# Tuning a minibinder against an SHSP domain

A lone tyrosine stands among the aliphatic and acidic side chains of a site that spans strands, loops and a helical stretch. The site belongs to an SHSP (small heat shock protein) domain-containing protein from Actinomycetota, the target of a 63-residue minibinder.

Target sequence: MEKRRDFEHAAEEIEQLFADLWQVFPFSRTLRRGYRPQVDVYRSEDPPMLTVQIELPGVDPDDVQLIASSQALLIAGERRRPRDGGHYQQMEIDYGPFQRQITLAEDIDPEEATATYDRGTLTVRLPIAPRPAPRESVSITVTMS

Starting binder: MKIFKMKFRYKGFPMAVILIAKNLRELFRRLEKVLRGFKKRMEKKDFEIAKKEAKESYEELPQ

The binder's second strand pairs with the target's backbone at L66 and A68. Its first strand runs beside target residues E111 to T116, while its first helix and the following loop reach from target D62 and I67 across to L17 and D20.

All structures and outcomes here come from computation, not from experiment. Each trial modifies the best design so far, called the reference, and is judged against it.

## Trial 1: I3→L

What does I3→L do in the binder's first strand?

Result: Predicted binding is weaker. Isoleucine rests against target T116, whereas leucine also reaches A115, Y117 and L122, and binder M1 moves from target D62 to P61. The broader contact does not explain the loss, but it shows that touching more of the target need not help.

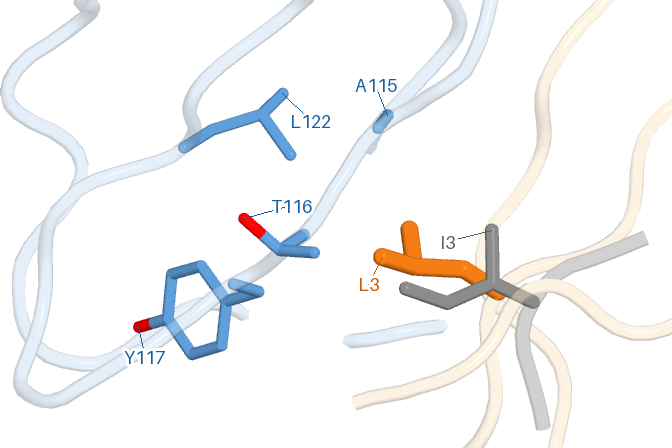
I3→L, with the old side chain in gray, the new one in orange, and target A115, T116, Y117 and L122 in blue. In every panel, a dashed line is a polar contact in that particular model; only those that persist from model to model count as bonds in the text.

## Trial 2: A16→I

How does the binder's second strand respond to A16→I?

Result: There is a large predicted loss. Isoleucine keeps alanine's backbone hydrogen bond to target A68 and its contact with P110, and adds E111. Since neither interaction disappears, the cost may come from fitting a branched side chain where the strands pair closely.

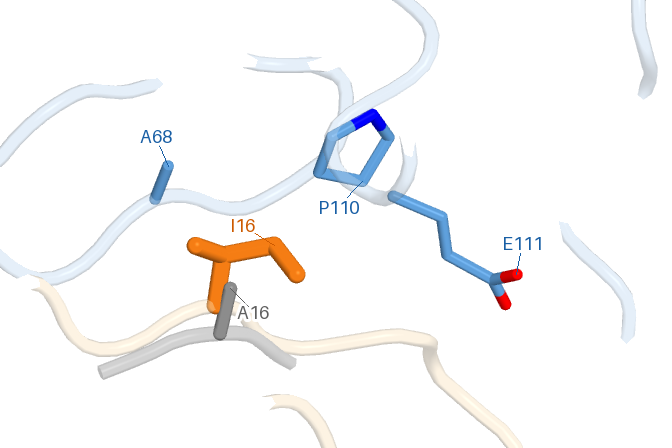
A16→I beside target A68, P110 and E111.

## Trial 3: K5→R

What follows when K5→R exchanges one positive side chain for another in the first strand?

Result: Predicted binding is stronger, and this design becomes the reference. Like lysine, arginine hydrogen-bonds to the backbone of target E111 and A113, but it also lies against E111 and E112. Its broad guanidinium group probably suits this acidic loop better. Elsewhere, binder R41 gains a hydrogen bond to target Q16.

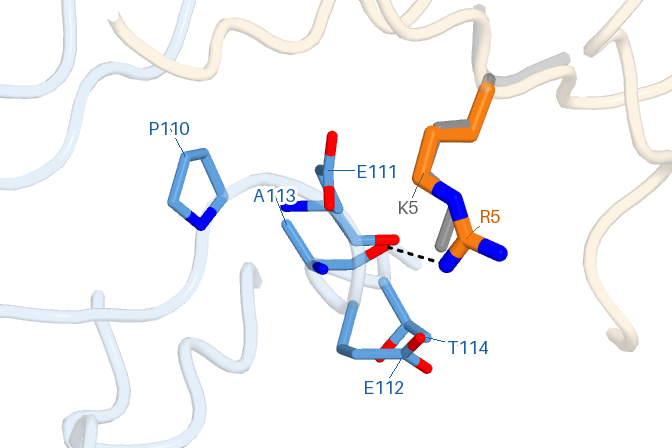
K5→R along the target stretch from P110 to T114.

## Trial 4: I18→K

What happens when I18→K places a charge in the second strand?

Result: The predicted loss is large. Isoleucine pairs with the backbone of target L66 and nestles among L66, A113, T114 and A115. With lysine, the binder cannot be placed reliably, so its contacts are unknown. Burying a charge on this mostly nonpolar patch is a likely cause.

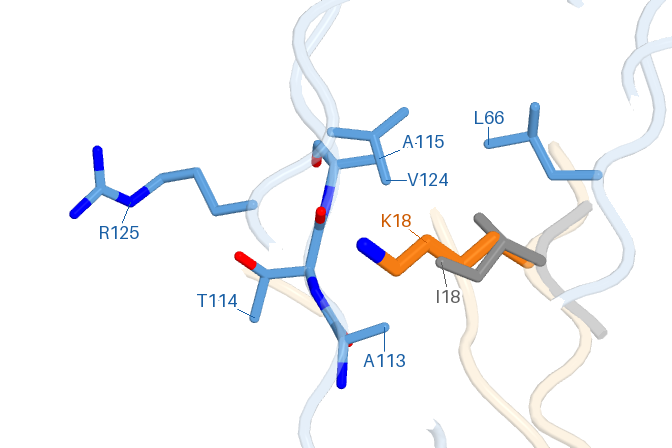
I18→K laid onto the earlier design's pose, near target L66, A113, T114 and A115.

## Trial 5: M15→A

What is the effect of M15→A, also in the second strand?

Result: Predicted binding is much weaker. Methionine spans target I14 in the helix and S69 in a loop, while alanine only grazes A68 and P110. Binder K11 also loses its salt bridge to target E13, and binder F13 and K40 lose packing against E13 and D20, respectively. The long side chain may help seat the target's helix against the binder.

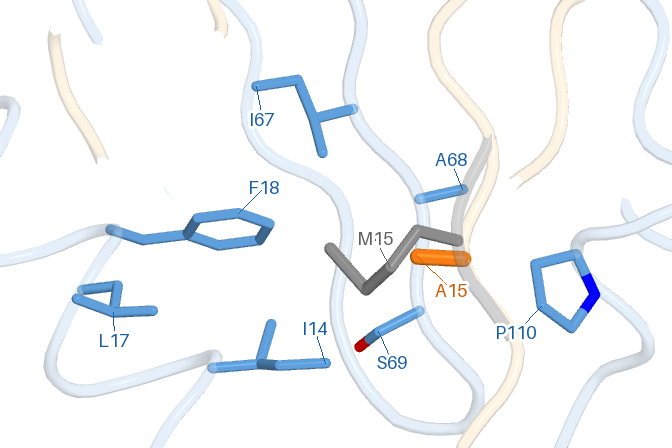
M15→A among target I14, L17, A68, S69 and P110.

## Trial 6: Y10→L/A16→Y/R41→N

How does Y10→L/A16→Y/R41→N fare, altering both strands and a loop?

Result: It brings a large predicted loss, with no dependable model of the complex. In the reference, binder Y10 contacts target E13, I14 and L17, binder A16 sits against P110, and binder R41 forms salt bridges with E13 and D20. Crowding at position 16 would fit trial 2, but any of these substitutions could contribute.

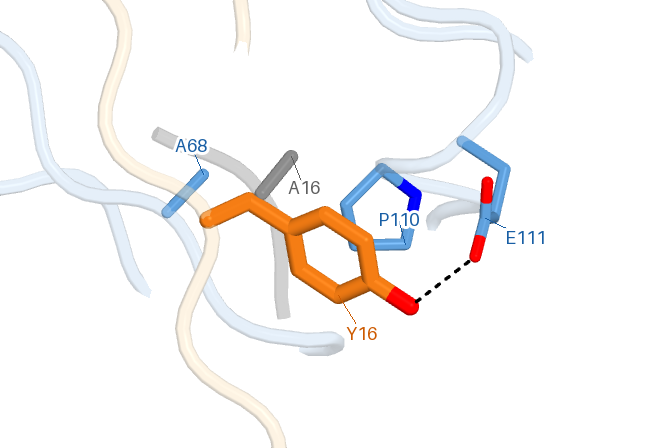
A16→Y with target A68, P110 and E111.

## Trial 7: K11→G/P14→I/L61→I

What comes of K11→G/P14→I/L61→I, in the turn between the strands, the second strand and the tail?

Result: Predicted binding falls sharply. Glycine gives up lysine's salt bridge to target E13, while the isoleucines keep their predecessors' partners, target P110 and E111 for position 14 and T114 for position 61. Among other shifts, binder Y10 loses its hydrogen bond to E13. Adding glycine and removing proline may loosen the turn, although no substitution is tested alone.

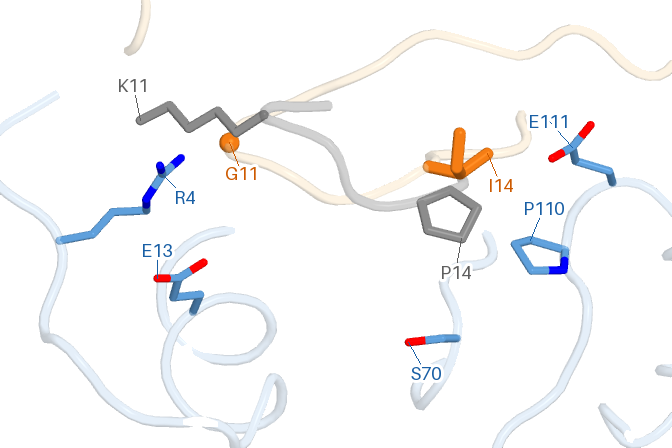
P14→I and K11→G near target E13, S70, P110 and E111.

## Trial 8: L61→A

What does L61→A do near the binder's C terminus?

Result: Predicted binding is much weaker. Leucine leans on target T114, whereas alanine makes no lasting contact, and binder K40 also loses its packing against target D20. The leucine may fasten the tail at the edge of the interface or support the binder's own fold.

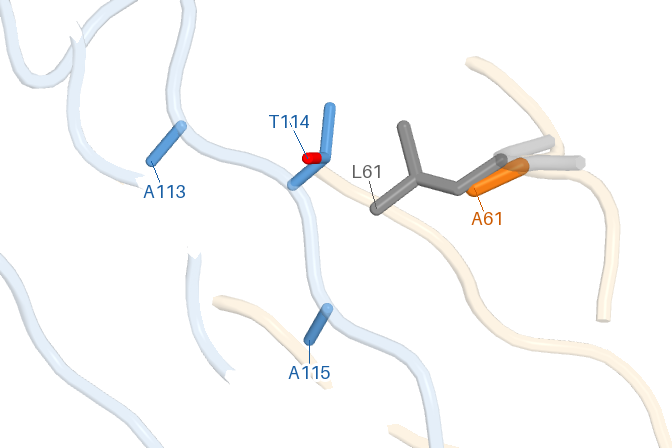
L61→A beside target A113, T114 and A115.

## Trial 9: P62→I

How does the next tail position respond to P62→I?

Result: Predicted binding is essentially unchanged, so the reference stays. Proline only brushes target A115 and T116, and isoleucine finds no steady partner, although binder Q63 now rests on T116. This position appears to contribute little.

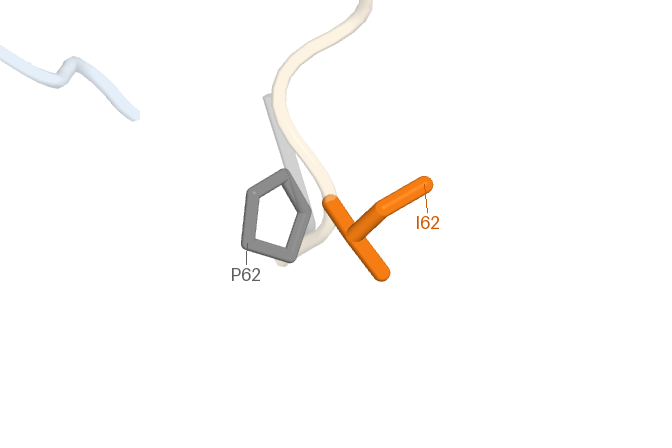
P62→I, with no target residue close enough to be drawn.

## Trial 10: A16→L

What happens with A16→L in the second strand?

Result: A large predicted loss follows. Alanine fits against target P110 while its backbone bonds to A68, but the leucine variant has no reliable placement. Leucine branches farther from the backbone than isoleucine does, so their shared problem is probably size.

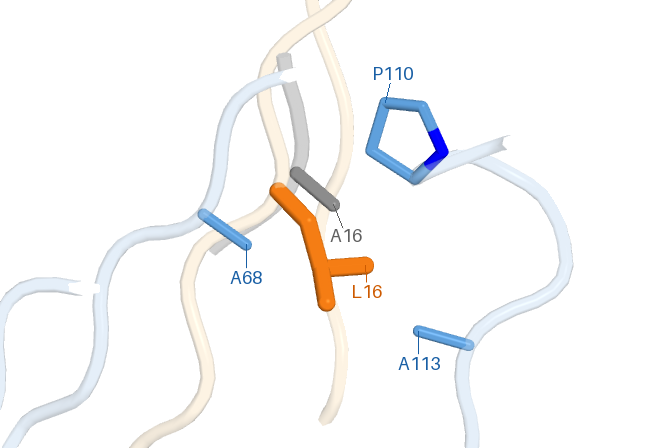
A16→L near target A68, P110 and A113.

## Trial 11: P14→R/R30→K/Q63→F

What is the effect of P14→R/R30→K/Q63→F, across the second strand, first helix and tail?

Result: The combination gives a predicted loss. Binder R14 keeps proline's contacts with target P110 and E111 and adds a salt bridge to D109. Binder K30 forms a salt bridge with target D62 but lacks arginine's hydrogen bond to the V64 backbone. Position 63 skims target T116 either way, and binder R9 loses its salt bridge to E111. The new charge pairs seem not to offset what is given up, though the cause cannot be pinned on one substitution.

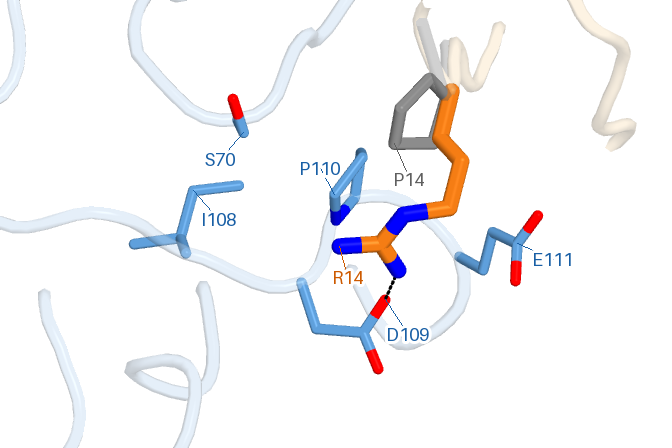
P14→R beside target D109, P110 and E111.

## Trial 12: K11→N/F13→H/I20→F

How does K11→N/F13→H/I20→F fare in the turn and at both ends of the second strand?

Result: The combination gives a predicted gain and becomes the reference. Binder N11 loses lysine's salt bridge to target E13, but binder H13 hydrogen-bonds to that glutamate while keeping phenylalanine's contacts with A10 and I14. Binder F20 retains isoleucine's contact with target P61 and also reaches Y117, the site's tyrosine.

Aromatic packing, the new hydrogen bond or both could be responsible. The gain comes despite other lost interactions, including the hydrogen bond from binder Y10 to target E13.

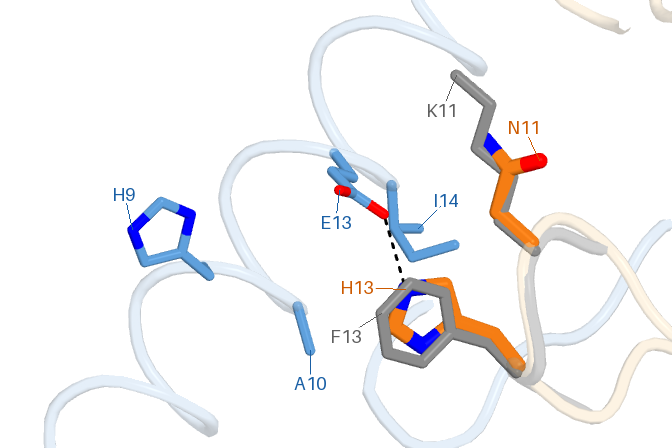
F13→H and K11→N with target H9, A10, E13 and I14.

## Trial 13: Y10→M/R41→S/P62→L

What follows from Y10→M/R41→S/P62→L, in the first strand, the loop after the first helix and the tail?

Result: Predicted binding is much weaker, and the binder shifts on the target. Methionine touches target L17 and L21 where tyrosine covered I14 and L17. Serine only grazes target V24, giving up arginine's salt bridge to D20 and hydrogen bond to Q16. Binder L62 has no steady partner, and binder R5 loses its packing on the acidic loop. Since position 62 tolerates isoleucine, the substitutions facing the target's helix are the likelier causes.

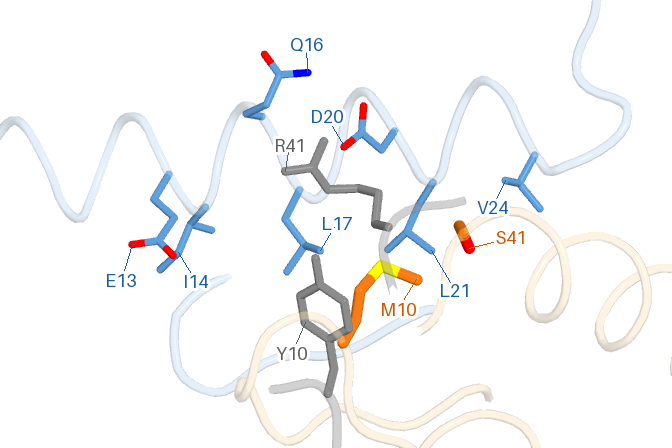
Y10→M and R41→S facing target I14, Q16, L17, D20, L21 and V24.

## Trial 14: K7→Y/E26→R/V34→L

What does K7→Y/E26→R/V34→L do in the first strand and first helix?

Result: Predicted binding stays about level, and the substitutions are not kept. Binder position 7 still touches target E111, and position 34 still meets Q65 and I67. E26→R removes a negative charge near target D62, but the arginine forms no lasting contact. Either each effect is small or the effects cancel.

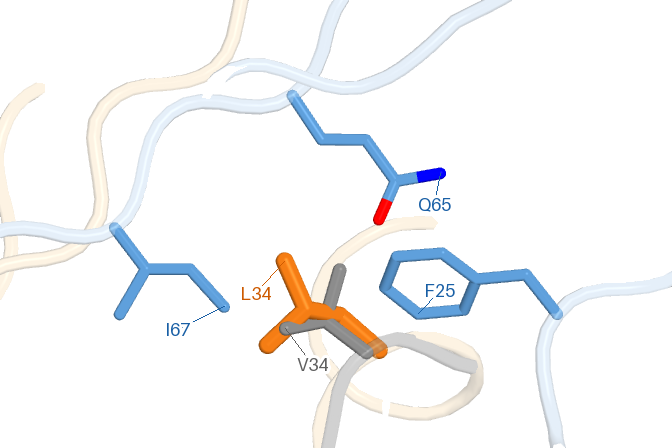
V34→L near target F25, Q65 and I67.

## Trial 15: K40→R

How does the loop after the first helix respond to K40→R?

Result: There is no appreciable predicted change, and lysine stays. In this reference, binder K40 has no steady hold on the target, and arginine only brushes D20. The exchange that helps at position 5 probably has too little to engage here.

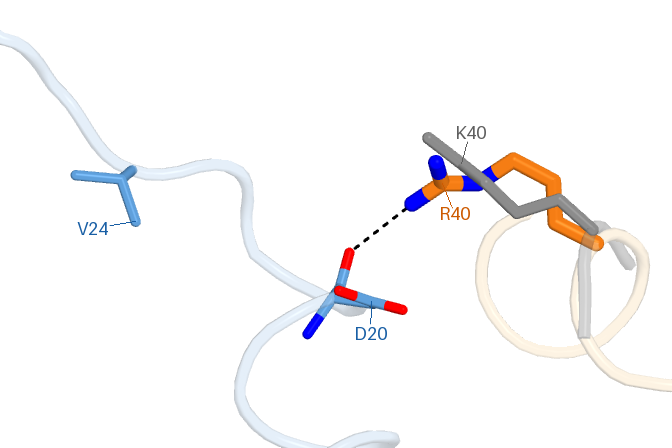
K40→R beside target D20 and V24.

## Trial 16: A21→P

What happens when A21→P puts proline at the end of the second strand?

Result: Predicted binding is about the same, so the reference stands. Both residues merely skim target D62. Nearby contacts rearrange, with binder F20 moving from target Y117 to L66 and binder M1 from D62 to Y117, apparently in an even trade.

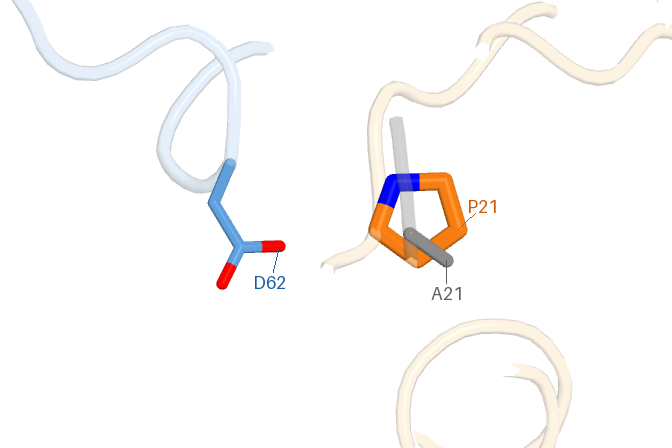
A21→P next to target D62.

## Trial 17: I18→V/F38→L/L61→Y

What comes of I18→V/F38→L/L61→Y, in the second strand, first helix and tail?

Result: The predicted loss is large. Valine keeps the backbone bond and packing with target L66 but no longer reaches A113, T114 or A115. Binder L38 holds target L17 while losing phenylalanine's contacts with L21 and I67. Binder Y61 stays on target T114 and adds a hydrogen bond to the A115 backbone. Thinner hydrophobic packing is a plausible cause, though the individual effects are not separated.

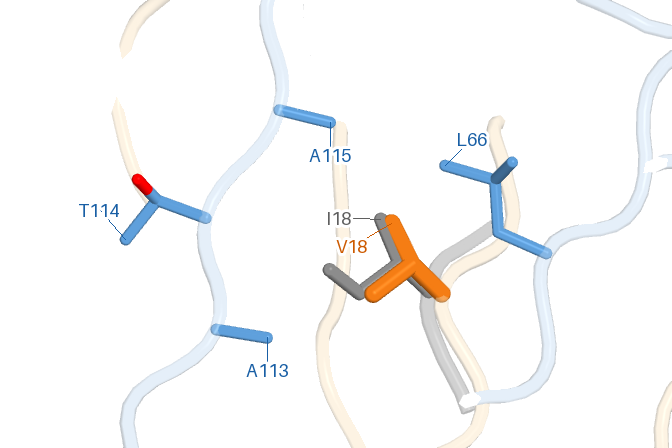
I18→V among target L66, A113, T114 and A115.

## Trial 18: H13→Q

What is the effect of H13→Q at the start of the second strand?

Result: Predicted binding hardly moves, and histidine is retained. Glutamine only grazes target A10, giving up histidine's packing on A10 and I14 and its hydrogen bond to E13. Those contacts therefore seem dispensable, which suggests that the gain in trial 12 may owe more to binder F20 or N11.

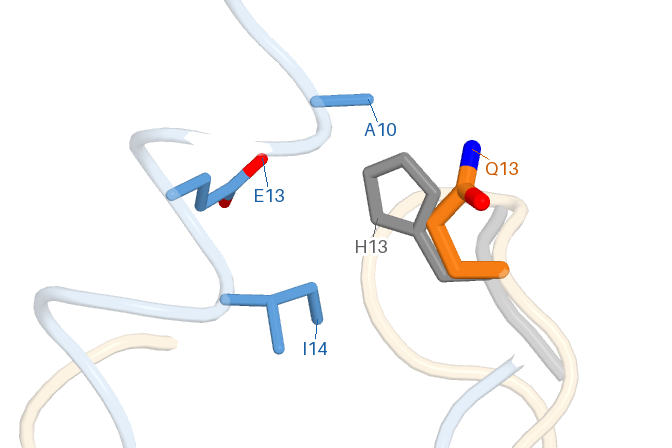
H13→Q with target A10, E13 and I14.

## The best design

The best design comes from trial 12 and carries K5→R/K11→N/F13→H/I20→F. Its predicted binding is much stronger than that of the starting binder, and its interface is modelled with confidence.

Final sequence: MKIFRMKFRYNGHPMAVILFAKNLRELFRRLEKVLRGFKKRMEKKDFEIAKKEAKESYEELPQ

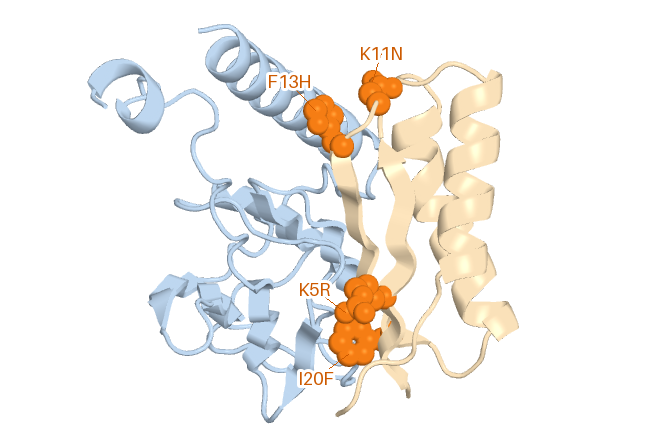
The whole final complex, with the target in pale blue, the binder in pale orange and the side chains that differ from the start as orange spheres.

## What this target wants from a binder

The predictions favor a strand paired with target L66 and A68, carrying closely fitted side chains. That means a long methionine at binder position 15, a small alanine at 16 and a hydrophobic isoleucine at 18. Beside this strand, they favor arginine at 5 against the target's E111–A113 loop and leucine at 61 against T114. Single substitutions support each of these choices.

Less direct evidence, from combined substitutions, favors keeping binder Y10, F38 and R41 against the target's helix, R30 by the backbone of target D62 and V64, and F20 near target P61 and Y117. Binder positions 13, 21, 40 and 62 tolerate the replacements tried singly there.

The predictions argue against bulk at binder position 16, a lysine's charge at 18, and trimming 15 or 61 to alanine. An added contact or salt bridge is no guarantee of a predicted gain, so preserving the fit around the paired strand comes first.